The target was transposase IS3 from the Terrabacteria group.

Target sequence: MRKSYSGEFKAKVVLEILKEEKTISQIASEYGIHPNQLLKWKKEAIRSLAEVLEDGRRKSDKEKETLKNKIQELYAEIGELTTKLNWLKKNLALSWTRAERIELVDFENRELPLTVQAEMLSLNRSSLYYKPVPPSPMEIAIKHEIDRIYTEDPYMGSRPITAILNREGFSISRPTVQKYMREMGISAIRPGPNLSRRNHEHKVYPYLLRGVKASFPNHIWGTDITYIRLRKGWLYLVAFLDWFSRYVVAWELDCTLEVDFVLEALHRALRIGKPEIANSDQGSQFTSQRYTTVLLGNEIKISMDGRGRAMDNIFTERLWRTVKYQEVYINDYTSPREARLGLAKFFEKYNNYRPHQALKNLTPAEVYFGNYTLKDFQ

Starting minibinder sequence: MDRERLIEFGVSMARHFMKNRGELPSRELFRRYYLRLAPYLGFYGLSDEDVDEIYDEALERFYS

In silico complex, binder last:
Amino acid sequence: MRKSYSGEFKAKVVLEILKEEKTISQIASEYGIHPNQLLKWKKEAIRSLAEVLEDGRRKSDKEKETLKNKIQELYAEIGELTTKLNWLKKNLALSWTRAERIELVDFENRELPLTVQAEMLSLNRSSLYYKPVPPSPMEIAIKHEIDRIYTEDPYMGSRPITAILNREGFSISRPTVQKYMREMGISAIRPGPNLSRRNHEHKVYPYLLRGVKASFPNHIWGTDITYIRLRKGWLYLVAFLDWFSRYVVAWELDCTLEVDFVLEALHRALRIGKPEIANSDQGSQFTSQRYTTVLLGNEIKISMDGRGRAMDNIFTERLWRTVKYQEVYINDYTSPREARLGLAKFFEKYNNYRPHQALKNLTPAEVYFGNYTLKDFQ
Amino acid sequence: MDRERLIEFGVSMARHFMKNRGELPSRELFRRYYLRLAPYLGFYGLSDEDVDEIYDEALERFYS
């Protein structure tokens, strides 16, 4: 049966105890409280006085300033992390397609919910479960007709293909034909200054050749794409050029500007030799994972020219000028087969029979296969 | 031969002409294009009569 006493009452009683005008027994009798409880209150009060009398304003101001500093530090850290995260999200979206980002989703991840994964990958949550509608039978049939027309005349873009289809009575719009061609991975062969357009979703490798000179065969290969004029239309030509020897290690022709003919040339070149460094521009063929994976798998360092102008691609530019002025413009090729045969003879002659003043009148083959002294080129 | 797939292609063709011309194909136009395009979908050995039956059924399904 213990009474509960207010703090104000306890303080009043303790102050009476501390005055020492009455004994603890007299105070205990007066209030009807056991002396031991009064002694307990006295002891607690005295012990706590040092804490109560400590400068609370100075202590409180120090604590507030410490917390303010920690808050500022935390906001700075949050700001830095947010900046780094946004940079990574931008670079992921620039380097990887939406489809590739969907493949990164880990449905079995126990640490990151799917909603968090979608946010980090710049995906809507609904994209994770979307199933595309299959193409209609008519769409499939029209795509086969487009493929037939394109196979016969790969120079045709969507406008002439649409005209042919509509002349045949298919009643199809050019935007639809354009869409189907994109879905089929085909486009007209185009002559023009932008043969190697960038794919902003691809990884770009750094330029490695600042202050570096080709010093021996298979040190540095340059690769580039140009177009070859036919009487009606164009072909694309890719070559791998050894910069030290001027040797054309491999080349390939194709009617499309796809990575496939670049890979054919690369695989042929790799049967002959292997460079330490492969240099290209930032064209989508050379930034493609299909191309860069082959280089990395062969332990070849990847170098890419900076935005705008190739700084050290002068050897490939000289090769293209030679090919065009000394072979292509003179022979006026009428067909892809004629171009392939003519270029095959041209490159054999260039590699094996053409002396170069810059090579001290040796041929590219003589320098590439080691019929020289390395000191002769220092 | 899977008759449901044959009729589905017919309906798809009718929808294509309605979307792009604003009208359904005539029987003769349908027969010409159906026979030309059917091999792309794996349908072989169709007669004019087969396609005419498909036309009638495709139009019925299109309007249903």
């Amino acid at each position: 049966m213990r009474k509960s006493y207010s703090g104000e009452f306890k303080a009043k009683v303790v102050l009476e105890i501390l005055k020492e005008e009455k004994t603890i027994s007299q105070i205990a009798s007066e209030y009807g409280i056991h002396p031991n409880q009064l002694l307990k209150w006295k002891k607690e009060a005295i012990r706590s006085l040092a804490e109560v009398l400590e400068d609370g304003r100075r202590k409180s101001d120090k604590e507030k300033e410490t917390l303010k500093n920690k808050i500022q530090e935390l906001y700075a850290e949050i700001g830095e992390l947010t900046t780094k995260l946004n940079w990574l999200k931008k670079n992921l979206a620039l380097s990887w397609t939406r489809a590739e980002r969907i493949e990164l989703v880990d449905f079995e991840n126990r640490e990151l919910p799917l909603t968090v994964q979608a946010e980090m990958l710049s995906l809507n949550r609904s994209s994770l479960y979307y199933k595309p509608v299959p193409p209609s039978p008519m769409e499939i049939a029209i795509k086969h007709e487009i493929d037939r027309i394109y196979t016969e005349d790969p120079y045709m873009g969507s406008r002439p293909i649409t005209a042919i289809l509509n002349r045949e009575g298919f009643s199809i719009s050019r935007p639809t034909v354009q869409k189907y061609m994109r879905e089929m991975g085909i486009s007209a062969i185009r002559p023009g200054p932008n043969l190697s357009r960038r794919n902003h979703e691809h990884k770009v490798y750094p330029y490695l050749l600042r202050g570096v000179k080709a010093s021996f065969p298979n040190h540095i290969w340059g690769t580039d794409i140009t177009y070859i004029r036919l009487r009606k239309g164009w072909l694309y030509l890719v070559a791998f050029l050894d910069w030290f020897s001027r040797y054309v290690v491999a080349w390939e022709l194709d009617c499309t500007l796809e990575v496939d003919f670049v890979l054919e040339a690369l695989h042929r070149a790799l049967r002959i030799g292997k460079p330490e460094i492969a240099n290209s521009d930032q064209g989508s063929q050379f930034t493609s994972q299909r191309y860069t994976t082959v280089l990395l798998g062969n332990e070849i360092k990847i170098s890419m020219d900076g935005r705008g102008r190739a700084m050290d691609n002068i050897f490939t530019e000289r090769l293209w000028r030679t090919v065009k002025y000394q072979e292509v413009y003179i022979n006026d090729y009428t067909s892809p087969r004629e171009a392939r045969l003519g270029l095959a003879k041209f490159f054999e002659k260039y590699n094996n029979y053409r002396p170069h003043q810059a090579l001290k009148n040796l041929t590219p083959a003589e320098v590439y296969f080691g019929n020289y002294t390395l000191k002769d080129f220092q | 031969m899977d008759r449901e797939r044959l009729i589905e292609f017919g309906v798809s063709m009718a929808r294509h002409f309605m979307k792009n011309r604003g009208e359904l194909p005539s029987r003769e136009l349908f027969r010409r294009y159906y026979l030309r395009l059917a091999p792309y979908l794996g349908f072989y050995g169709l007669s004019d009569e087969d396609v005419d039956e498909i036309y009638d059924e495709a139009l019925e399904r299109f309007y249903s």

Every structure and binding outcome here was computed, and none was measured.

A14L/Y33Q, when placed in the starting design, seemed favorable to predicted binding. On the binder's second helix, Y33 had lain against target E168, G169 and F170, hydrogen bonding to the backbone of the first two. The smaller Q33 kept only the bond to E168, while binder F17 gained contact with target S171, and binder R36 with target E168. Position 14, on the first helix, made no steady target contact either way. Removing the ring may have let its neighbors settle closer, but neither mutation was tested alone. Both were carried forward.

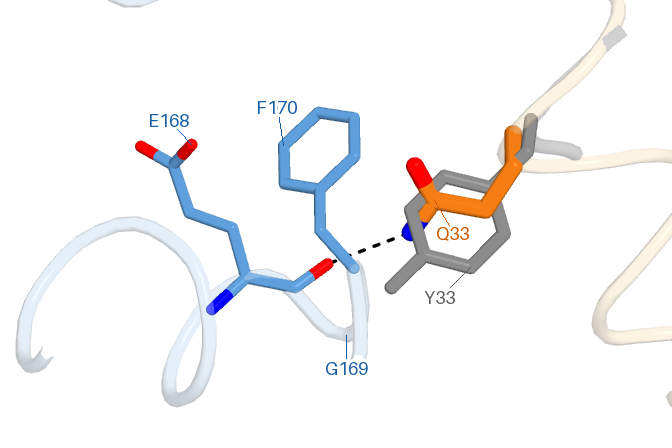
Binder Y33Q beside target E168, G169 and F170, with the old side chain gray, the new one orange and target residues blue. Throughout, dashed lines are the polar contacts of just the one model drawn; the text goes by what most predictions agree on, which may be fewer bonds.

The next candidate, N20W/L37W, was predicted to bind far more loosely than the best design so far. Binder N20 had touched target S171, and binder L37 had nestled against target M138, A141 and F170. The mutant could not be placed reliably, so its contacts were unknown. Tryptophan may have been too bulky at either site, and the pair was dropped.

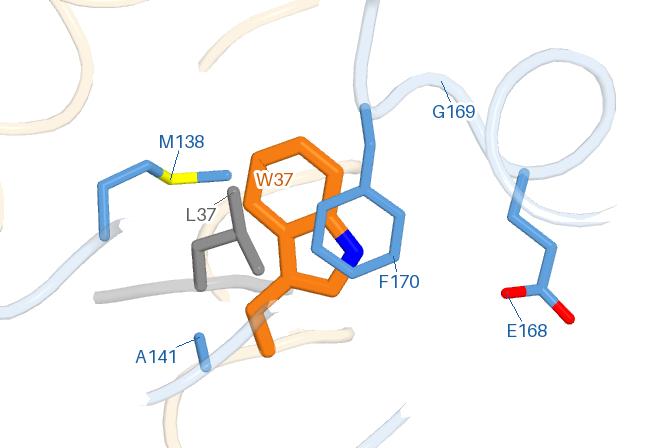
Binder L37W with target M138, A141 and F170.

F17A/Y40E made predicted binding much weaker and was discarded. Binder F17 had covered target F170 and S171, while binder Y40 had rested on target H144 and E145 and hydrogen bonded to the latter. No dependable pose emerged. Alanine removed an aromatic surface, and glutamate would have brought a negative charge near target E145, so either mutation could have hurt.

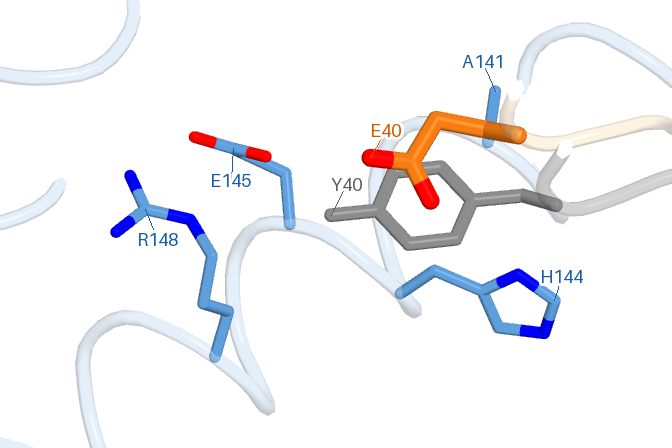
Binder Y40E with target A141, H144, E145 and R148.

In the best design so far, H16L/R36Y appeared strongly unfavorable to modelled binding and was not kept. Binder H16 had touched target M138 and I172 and hydrogen bonded to the backbone of F170 and S171. Binder R36 had formed salt bridges with target E145 and E168, despite the nearby positive charge of target R148. The new arrangement was uncertain, but a leucine side chain cannot hydrogen bond, and tyrosine lacks the charge for a salt bridge.

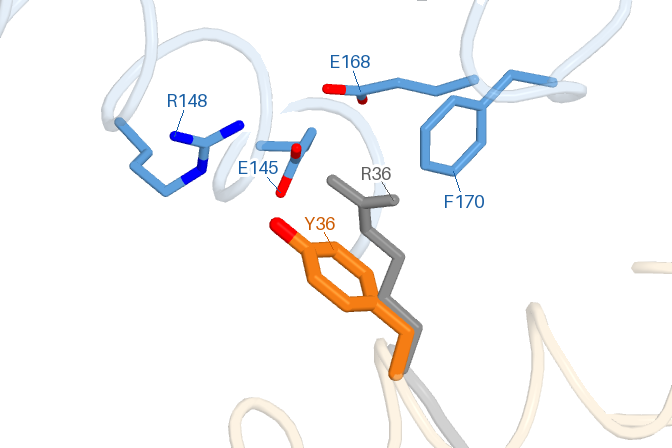
Binder R36Y, overlaid on the earlier pose, with target E145, R148, E168 and F170.

I7L/Q33F was evaluated next, and the result was a tighter predicted binder than the best design so far. Binder position 33 traded its hydrogen bond to the target E168 backbone for packing against G169 and F170, and binder R36 stopped packing against target E168. Position 7, on the binder's first helix, had no consistent target contact before or after. Nonpolar contact near target F170 plausibly outweighed the lost bond, although I7L might have contributed indirectly. Both mutations were retained.

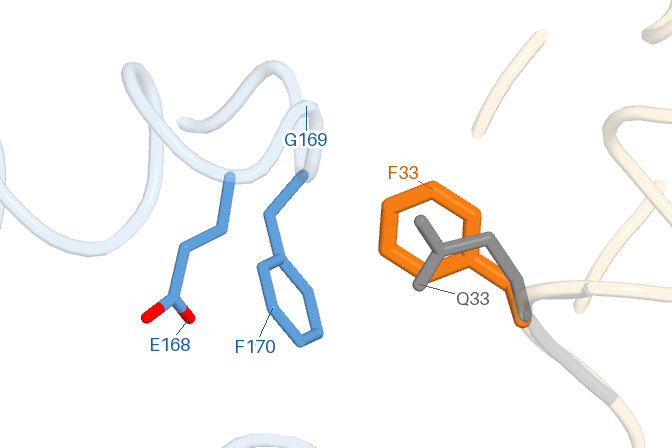
Binder Q33F, with the old binder overlaid on the new pose, beside target E168, G169 and F170.

R36L/Y40W sharply weakened computed binding and was set aside. No trustworthy placement was found. Leucine could not have replaced binder R36's salt bridges to target E145 and E168. Tryptophan kept binder position 40 aromatic, but its larger ring and missing hydroxyl may have fitted target A141, H144 and E145 less well than tyrosine had.

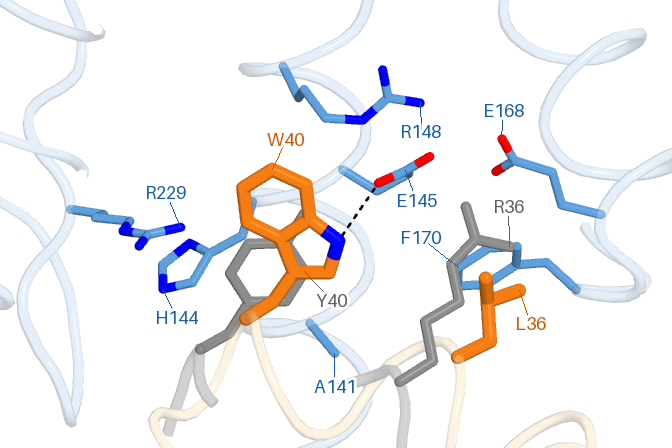
Binder R36L/Y40W with target A141, H144, E145, E168 and F170.

R21S/R36Y, added to the best design so far, looked highly unfavorable to predicted binding and was rejected. R21, on the binder's first helix, had leaned on target S171, which a short serine might not reach. The complex was too uncertain to show this. R36Y had now fared badly alongside two different mutations, pointing toward the lost salt bridges without isolating them.

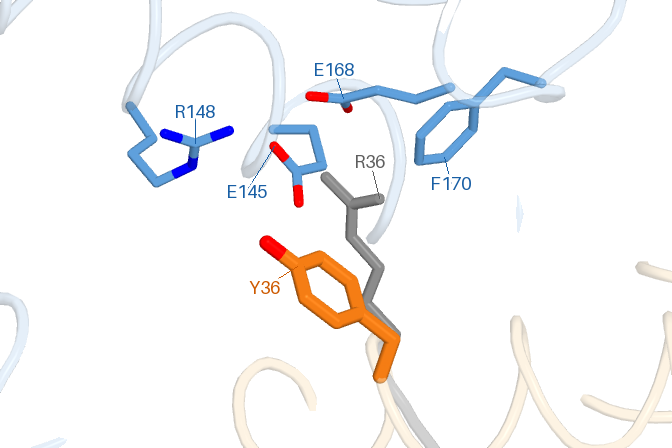
Binder R36Y, superimposed on the earlier pose, near target E145, R148, E168 and F170.

With F9M/S12E, the candidate was expected to hold the target far more loosely, and it went no further. On the binder's first helix, F9 had sat against target P137 and M138, and S12 had hydrogen bonded to the M138 backbone. No credible pose showed what replaced these contacts. Flexible methionine may have matched the proline less well than a flat ring, and glutamate may have been too long for serine's place.

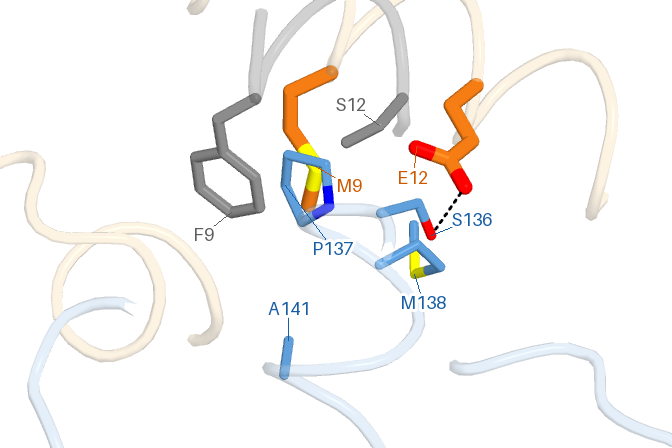
Binder F9M/S12E with target S136, P137, M138 and A141.

Y40M/G42I made modelled binding far weaker and was abandoned. Methionine lacked the ring and hydroxyl with which binder Y40 had engaged the target helix around E145. G42, in a binder loop, had only grazed target R231, but branched isoleucine could have strained a backbone shape that glycine allowed. Without a reliable pose, both explanations remained tentative.

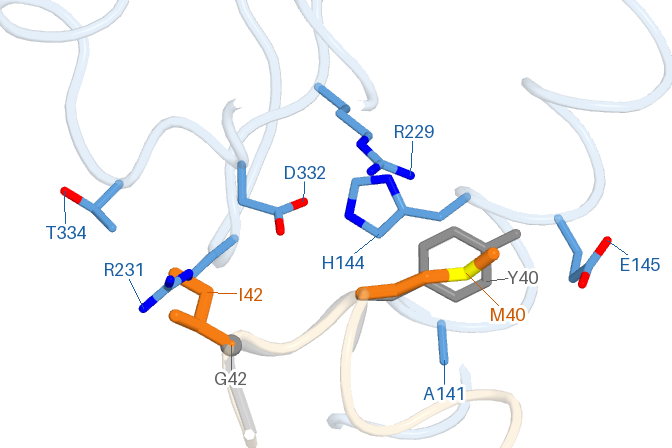
Binder Y40M/G42I, overlaid on the earlier pose, with target A141, H144, E145 and R231.

R21Q/F33L, placed in the best design so far, seemed favorable to computed binding. Binder Q21 hydrogen bonded to target S171, where arginine had by then only packed. Binder L33 kept contact with target F170 but left G169, and binder F17 gained contact with both. Binder R32 also gained a hydrogen bond to the target E168 backbone, while binder R36 and Y40 lost contact with target F170 and A141, respectively. The new bonds, the repacking or both could have helped, and the two mutations were carried forward together.

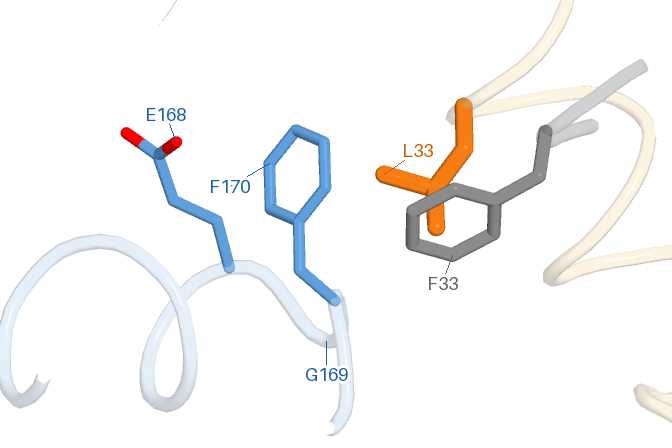
Binder F33L with target E168, G169 and F170.

Next came R32E/R36H, which gave a much looser predicted binder and was not adopted. Both arginines, on the binder's second helix, had engaged target E168, R32 through the target backbone and R36 through a salt bridge, with another to E145. The mutant's contacts could not be established, but an acid and a short, mostly neutral histidine were probably poor partners for these glutamates.

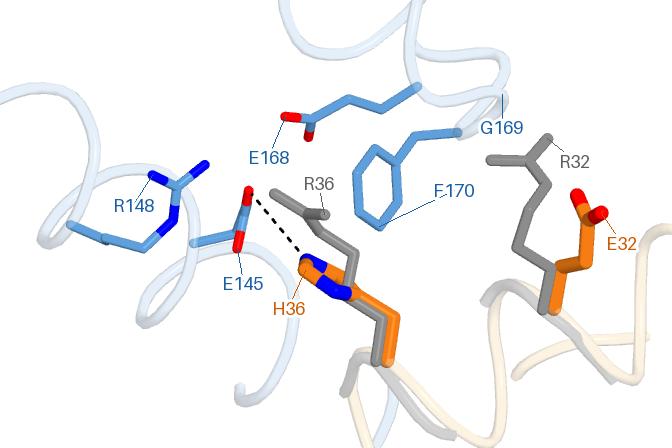
Binder R32E/R36H with target E145, R148, E168, G169 and F170.

H16V/L33I greatly reduced predicted binding and was left behind. The binder's position on the target was unclear. Valine could not have reproduced binder H16's hydrogen bonds to the target backbone at F170 and S171, a limitation shared with the earlier leucine. Isoleucine kept binder position 33 nonpolar, though both new residues branch near the backbone and may have suited the helices less well.

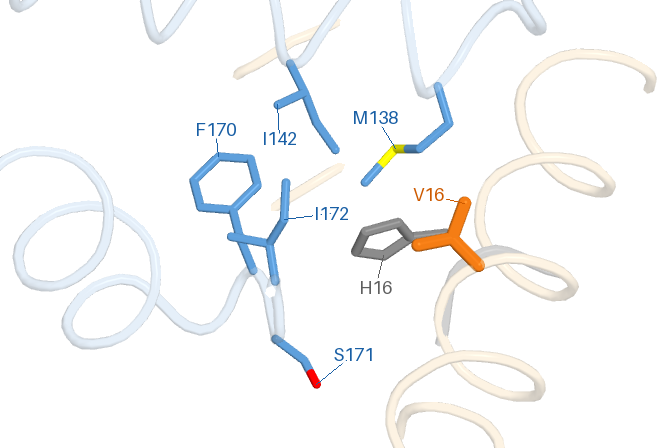
Binder H16V, overlaid on the earlier pose, with target M138, I142, F170, S171 and I172.

In the best design so far, R36W/L41M appeared very unfavorable to modelled binding and was dropped. Binder L41 had fitted against target P137, I140 and A141, a nonpolar patch that methionine might have tolerated. No convincing pose was obtained, but tryptophan again removed the charge at binder position 36, making the lost salt bridges the likelier cause.

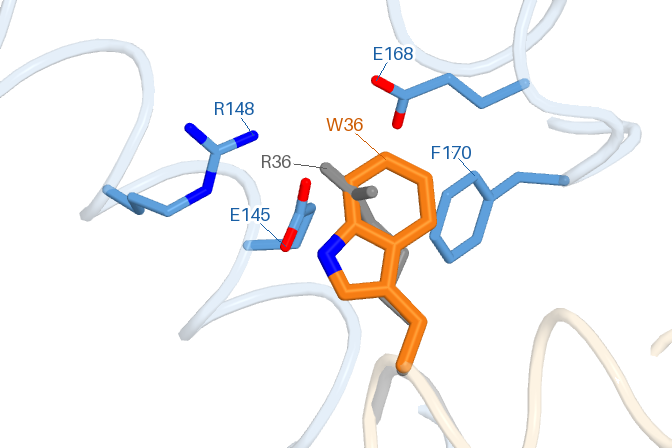
Binder R36W, overlaid on the earlier pose, with target E145, R148, E168 and F170.

The best design overall carried I7L/A14L/R21Q/Y33L. It was predicted to bind far better than the start, with moderate confidence in its interface.

Final sequence: MDRERLLEFGVSMLRHFMKNQGELPSRELFRRLYLRLAPYLGFYGLSDEDVDEIYDEALERFYS

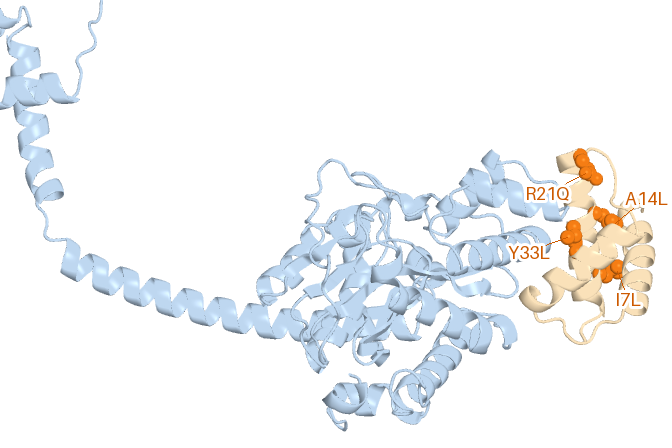
The whole final complex, with the target pale blue, the binder pale orange and side chains that differ from the start as orange spheres.

The predictions favored a binder that covered target P137, M138, A141 and F170 with aromatic F9 and F17 and nonpolar M13, L37 and L41. Binder position 33 accepted several side chains, with leucine in the best combination. Around this core, they favored polar binder residues: small S12 at the target M138 backbone, H16 and Q21 bonding around target S171, R32 at the target E168 backbone, Y40 at target E145, and positive R36 between target E145 and E168. They disfavored candidates that removed the charge at binder position 36, made 16 aliphatic, replaced Y40, put tryptophans at 20 and 37, or combined F9M with S12E. Because mutations always came in pairs, each single-position preference remained an inference, best supported at binder R36, Y40 and H16.